# A nanobody against the helical face of an ABM domain

A helical surface that mixes hydrocarbon with charge poses a problem of balance. Covering its nonpolar side chains is favorable, but any polar group covered along with them gives up water and needs a partner in return. On the ABM domain-containing protein from Bacteroidota, a nanobody (VHH) meets such a surface, where valine, proline and leucine lie among lysine, aspartate and glutamine.

Target sequence: MFVRLTFLTIQSKDAEKMKRIYIDKITPVVKAQKGNVGIRLLEPVKGENPEYVSLTEWQTAADAEAYEASGTYRQLVDSLKDMYTAKPVLKTYNVVESKVAITP

Starting nanobody: EVQLQASGGGLVQAGGSLRLSCAASRSISDAVLVGWYRQAPGKQRELVASILDDDSIYYPDSVKGRFAISRDNAENTVYLQMNSLKPEDTAVYYCNTIYKDAGDFWGQGTQVTVSS

Residues are numbered sequentially along each chain, without an antibody numbering scheme. All structures and binding changes described here are computed predictions, not measurements. Each mutant is made from, and compared with, the best design so far, called the parent.

## Leu52Gln

Leu52, in the nanobody's CDR2, rests against the target's Gln75 and Leu76. With glutamine in its place, predicted affinity is much lower, and the parent is kept. The mutant has no reliably modelled binding mode. A polar amide is probably a poor substitute for hydrocarbon against the target's leucine.

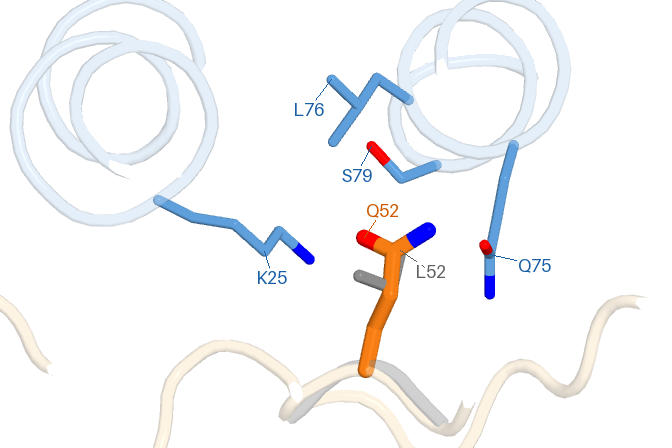
Leu52Gln overlaid on the parent's pose near target Gln75 and Leu76, with the old side chain gray, the new one orange and target residues blue. In every panel, a dashed line is a polar contact in that particular model; the description keeps to bonds found in a majority of the models.

## Tyr58Lys

The ring of CDR2 residue Tyr58 lies across the target's Ser70, Gly71 and Gln75. The lysine mutant underperforms badly in silico and is set aside. Its placement on the target is uncertain, but a flexible, charged chain may be ill suited to the shallow surface around a glycine.

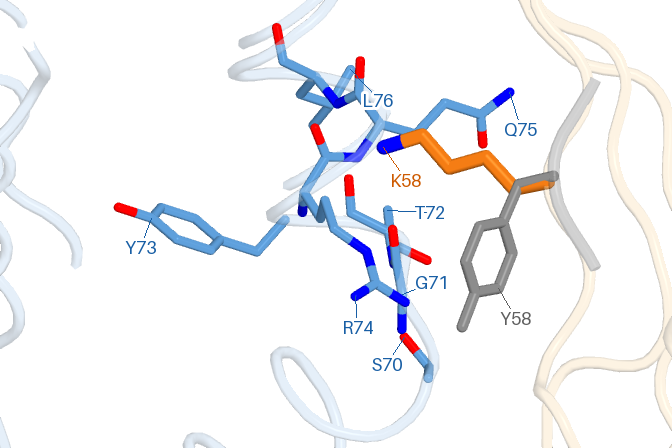
Tyr58Lys overlaid on the parent's pose, with target Ser70, Gly71, Arg74 and Gln75.

## Val32Asp

In CDR1, Val32 contacts the target's Lys25. Aspartate here sharply reduces predicted binding, so valine stays. No dependable complex emerges. Although an acid beside a lysine looks attractive, the target's Pro28 and Val29 are also close, and stripping water from a carboxylate in such surroundings probably costs more than ion pairing returns.

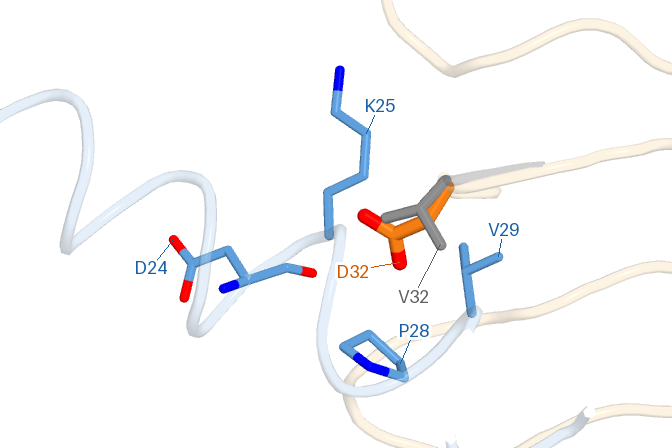
Val32Asp overlaid on the parent's pose, with target Asp24, Lys25, Pro28 and Val29.

## Leu33Val

The next CDR1 residue, Leu33, makes a nonpolar contact with the target's Val29. Shortening it to valine lowers predicted affinity, and the mutation is dropped. The mutant's pose is unresolved. Since both residues are hydrophobic, the likely difficulty is reach or shape: valine is a carbon smaller and branches closer to the backbone.

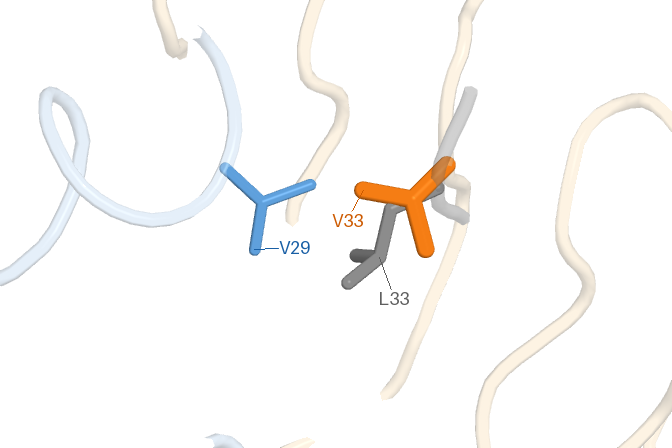
Leu33Val beside target Val29.

## Tyr99Leu

Tyr99, in CDR3, only grazes the target's Pro28. Predicted binding is greatly reduced with leucine, leaving the parent in place. The model cannot position this mutant with confidence, and so marginal a contact does not explain the loss. The ring may instead support the conformation of its own loop.

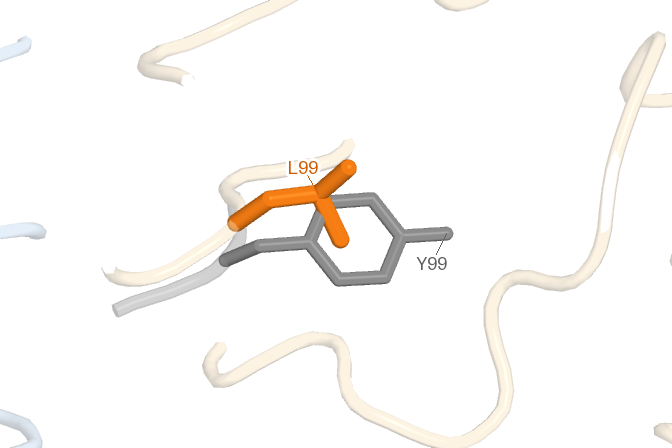
Tyr99Leu, with no target residue close enough to be drawn.

## Tyr58Leu

Leucine now replaces the nanobody tyrosine that covers the target's Ser70, Gly71 and Gln75. This mutant underperforms the parent by a wide margin in silico and is discarded. With no trustworthy pose, the reason is tentative: leucine's branched tip offers neither a flat face to lay on this patch nor a polar group to bond with it.

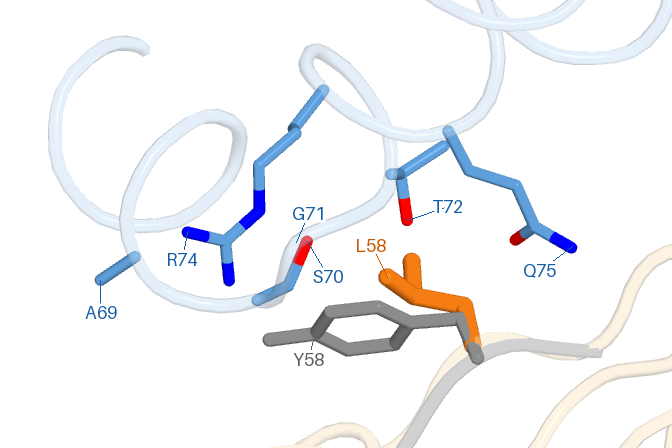
Tyr58Leu overlaid on the parent's pose, with target Ser70, Gly71 and Gln75.

## Asp53Trp

Asp53 of CDR2 forms a salt bridge with the target's Lys25. On mutation to tryptophan, predicted affinity is much higher, and the mutant becomes the parent.

The indole spreads over the target's Ile21, Lys25, Ile26, Leu76 and Ser79, spanning two helices. The nanobody's Val32 also gains contact with target Val29, while its Asp54 loses a salt bridge to Lys25. Burial of a broad hydrophobic patch apparently outweighs the lost ion pairs, which are often worth little when exposed to water. Lysine can still contribute, since its methylene chain makes a good surface for an aromatic ring.

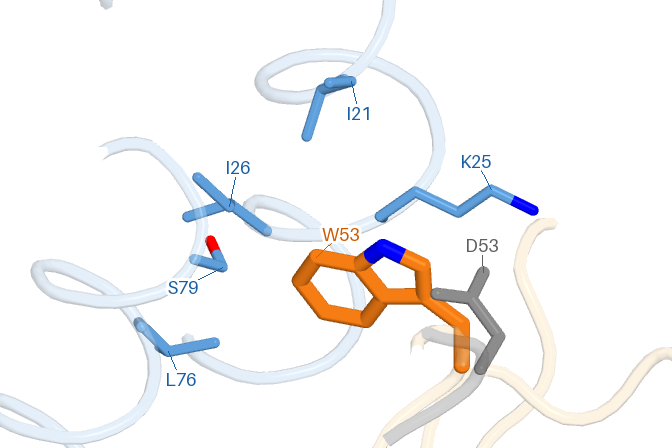
Asp53Trp with target Ile21, Lys25, Ile26, Leu76 and Ser79.

## Ile98Gly

Ile98 in CDR3 sits against the target's Pro28, Val29 and Ala32. Removing the side chain causes a large fall in predicted affinity, and isoleucine is retained. The glycine mutant finds no well-defined pose. It presumably leaves this nonpolar stretch of helix uncovered, and it may also loosen the CDR3 backbone.

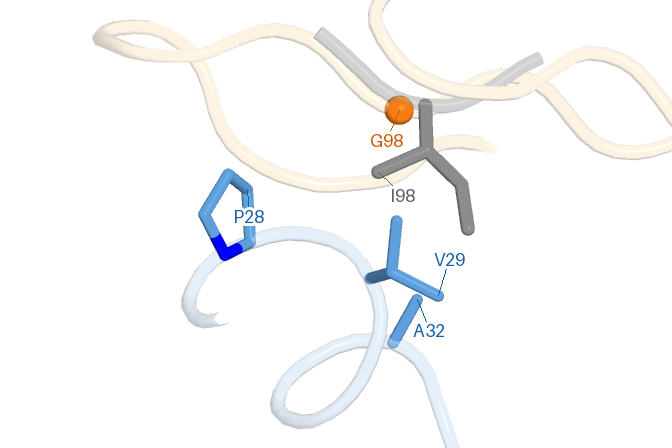
Ile98Gly with target Pro28, Val29 and Ala32.

## Trp53Thr

The parent's Trp53 covers the target's Ile21, Lys25, Ile26, Leu76 and Ser79. Threonine leaves predicted binding severely reduced, so tryptophan remains. The resulting complex is too uncertain to inspect. Threonine is probably too small to span the patch and, unlike the original aspartate, has no charge with which to engage Lys25.

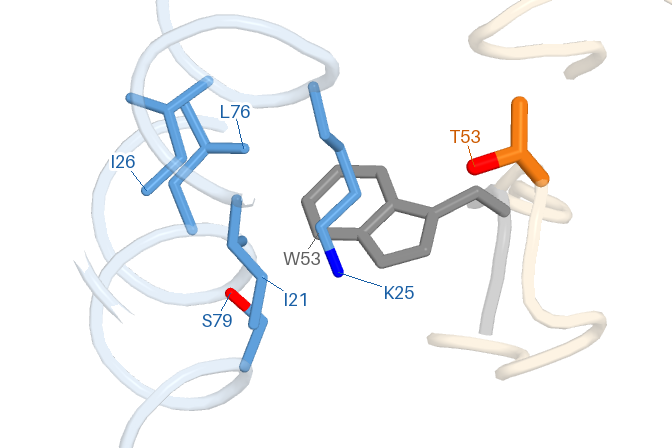
Trp53Thr with target Ile21, Lys25, Ile26, Leu76 and Ser79.

## Asp54Asn

Asp54 of CDR2 now makes only a glancing contact with the target's Ser79. Predicted binding is essentially unchanged by asparagine, and the parent stands. The amide brushes Ser79 just as the acid does. With the bridge to Lys25 already gone, the negative charge seems to have little left to do.

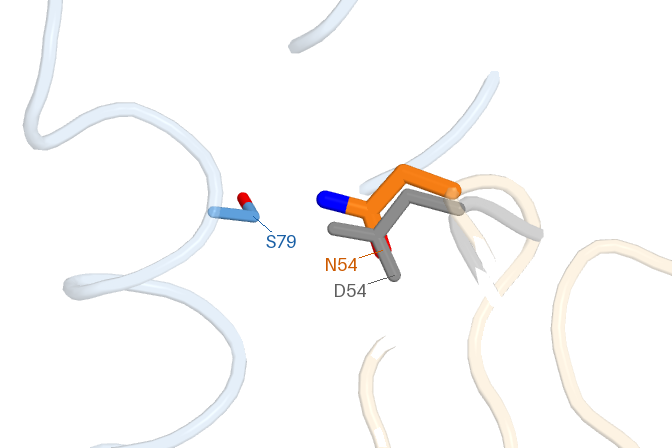
Asp54Asn beside target Ser79.

## Asp104Arg

Toward the end of CDR3, Asp104 touches the target's Ala32. The arginine mutant outperforms the parent in silico and is carried forward.

Arginine also lies against Ala32 and forms no new salt bridge, while the nanobody's framework residue Leu47 loses contact with target Ser70. These contacts do not account for the gain. The longer side chain may cover the end of the helix better, or the charge reversal may act within the nanobody itself.

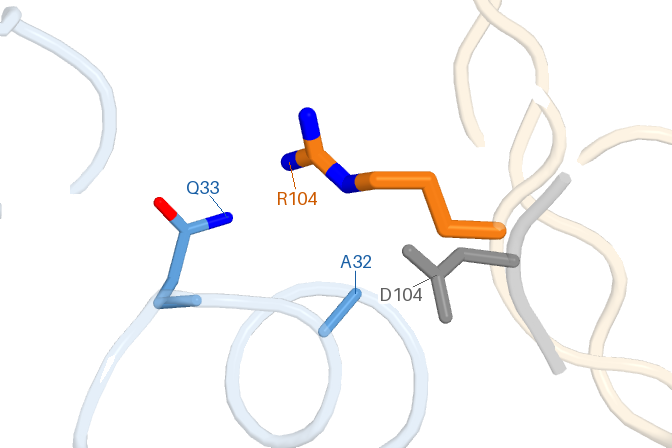
Asp104Arg with target Ala32 and Gln33.

## Ser50Thr

The hydroxyl-bearing Ser50, in CDR2, makes a hydrogen bond to the target's Gln75. Threonine leaves predicted affinity about where it is, and serine is kept. The bond survives the mutation, which suggests that the added methyl group is accommodated but finds nothing useful to cover.

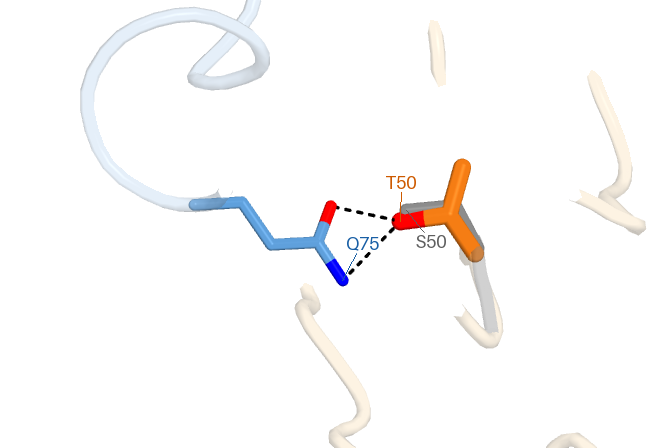
Ser50Thr beside target Gln75.

## Val32Ala

In the current parent, Val32 of CDR1 reaches the target's Lys25, Pro28 and Val29. Predicted affinity is lower with alanine, which is not adopted.

Alanine keeps only the Lys25 contact. The nanobody's Asp30 gains a backbone hydrogen bond to Lys25, but its Lys100 loses touch with Pro28. Taken with the aspartate mutant, this suggests that position 32 needs both nonpolar character and enough bulk to meet the helix.

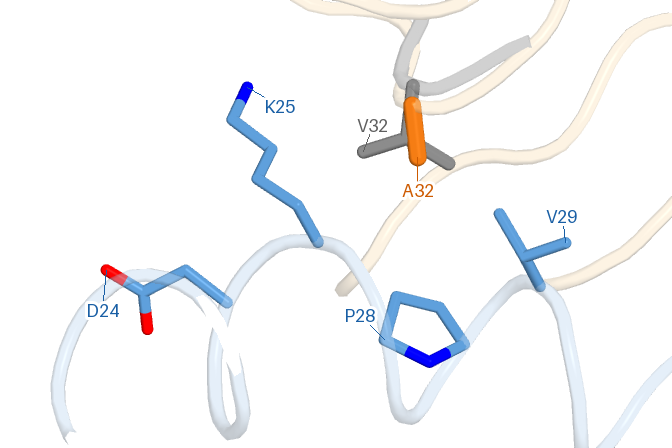
Val32Ala with target Asp24, Lys25, Pro28 and Val29.

## Tyr58Phe

Phenylalanine removes just the hydroxyl from the nanobody's Tyr58, whose ring lies on the target's Ser70, Gly71 and Gln75. The two designs perform about equally in silico, so the parent continues. The phenyl ring preserves the same contacts, implying that tyrosine contributes through its flat face and that its hydroxyl is dispensable.

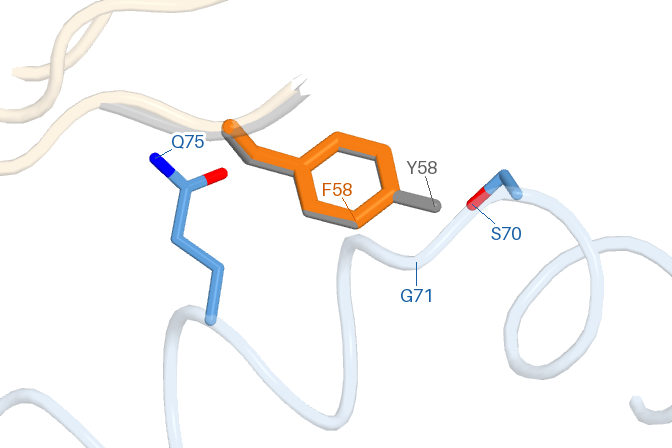
Tyr58Phe with target Ser70, Gly71 and Gln75.

## Tyr58Asn

Here the same CDR2 tyrosine, over the target's Ser70, Gly71 and Gln75, gives way to a small amide. Predicted binding is improved, and the mutant takes over as parent.

Asn58 stays against Gly71 and Gln75 and makes a hydrogen bond to the backbone of Ser70. Elsewhere in the nanobody, Ser56 gains a hydrogen bond to Gln75 and Leu47 regains its contact with Ser70. An amide is planar, like the rings tolerated here and unlike lysine or leucine. It may therefore keep the close fit while adding a polar bond and letting its neighbors approach the target.

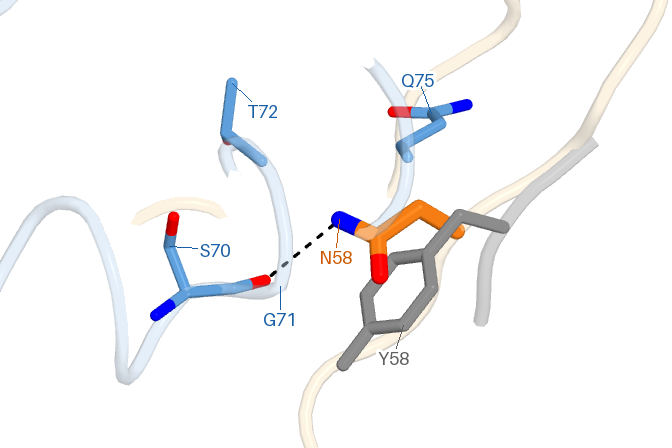
Tyr58Asn with target Ser70, Gly71, Thr72 and Gln75.

## Arg104Tyr

Arg104 in CDR3 rests on the target's Ala32. With tyrosine, the design underperforms in silico, and arginine stays. The ring still meets Ala32, although the nanobody's Lys100 slips away from target Pro28. Because aspartate, arginine and tyrosine all touch Ala32, that contact alone cannot explain their ranking. An indirect effect on the seating of CDR3 is possible.

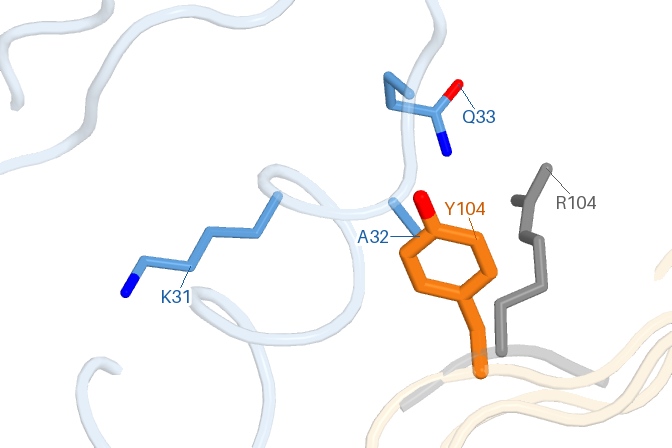
Arg104Tyr with target Lys31, Ala32 and Gln33.

## Trp53Asp

This mutation returns the original aspartate to CDR2, removing the indole from the target's Ile21, Lys25, Ile26, Leu76 and Ser79. Predicted affinity is lower, and the parent is retained.

The nanobody's Asp53 and Asp54 both recover salt bridges to Lys25, and its Arg104 gains a hydrogen bond to the backbone of Ala32. However, the hydrophobic patch is vacated, Val32 parts from target Val29, and Lys100 from target Pro28. The nanobody's Lys64 also comes near the like-charged Arg74 of the target. Again, polar bonds seem unable to repay the lost nonpolar burial.

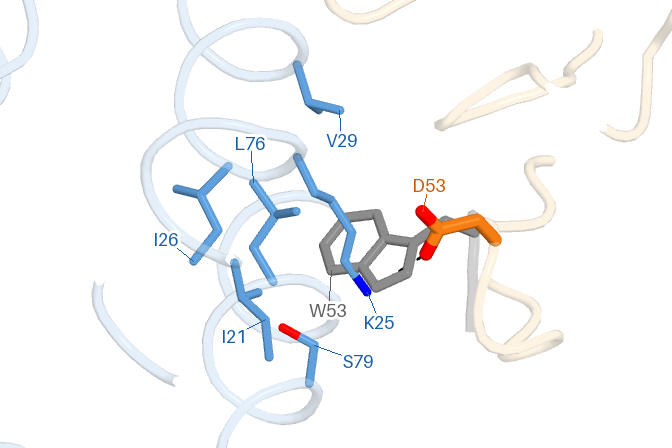
Trp53Asp with target Ile21, Lys25, Ile26, Val29, Leu76 and Ser79.

## What the target asks of a binder

The best design is Asp53Trp/Tyr58Asn/Asp104Arg. Its predicted affinity is much higher than that of the starting nanobody, and its interface is modelled with confidence.

Final nanobody: EVQLQASGGGLVQAGGSLRLSCAASRSISDAVLVGWYRQAPGKQRELVASILWDDSINYPDSVKGRFAISRDNAENTVYLQMNSLKPEDTAVYYCNTIYKDAGRFWGQGTQVTVSS

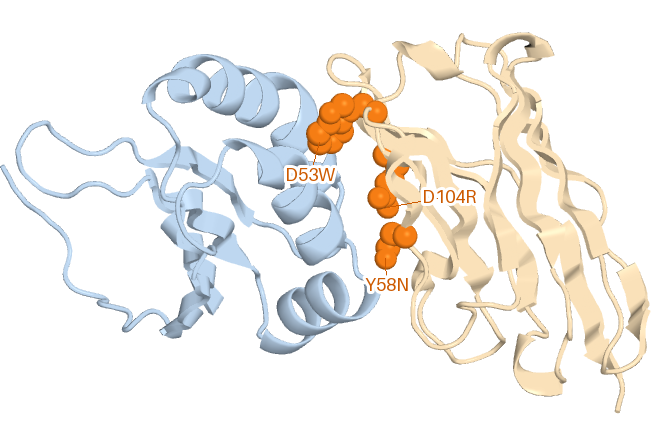
The whole final complex, with the target pale blue, the nanobody pale orange and the side chains that differ from the start as orange spheres.

The predictions favor a hydrophobic center. A large aromatic residue at nanobody position 53 covers the target's Ile21, Ile26 and Leu76, with Leu52 alongside. The nanobody's Val32, Leu33 and Ile98 supply aliphatic bulk against the helix bearing Pro28, Val29 and Ala32.

Around the target's Ser70, Gly71 and Gln75, the model prefers compact polar groups: asparagine at nanobody position 58, where an aromatic ring is second best, and serine or threonine at 50, with Ser56 also bonding to Gln75. Arg104 and Tyr99 are favored for less evident reasons, and position 54 accepts acid or amide. The nanobody's Lys100 pairs with target Asp24, though no mutant tests its worth.

The predictions argue against shrinking the central hydrophobic residues or making them polar, against lysine or leucine at position 58, and against giving up nonpolar coverage for salt bridges to the target's Lys25.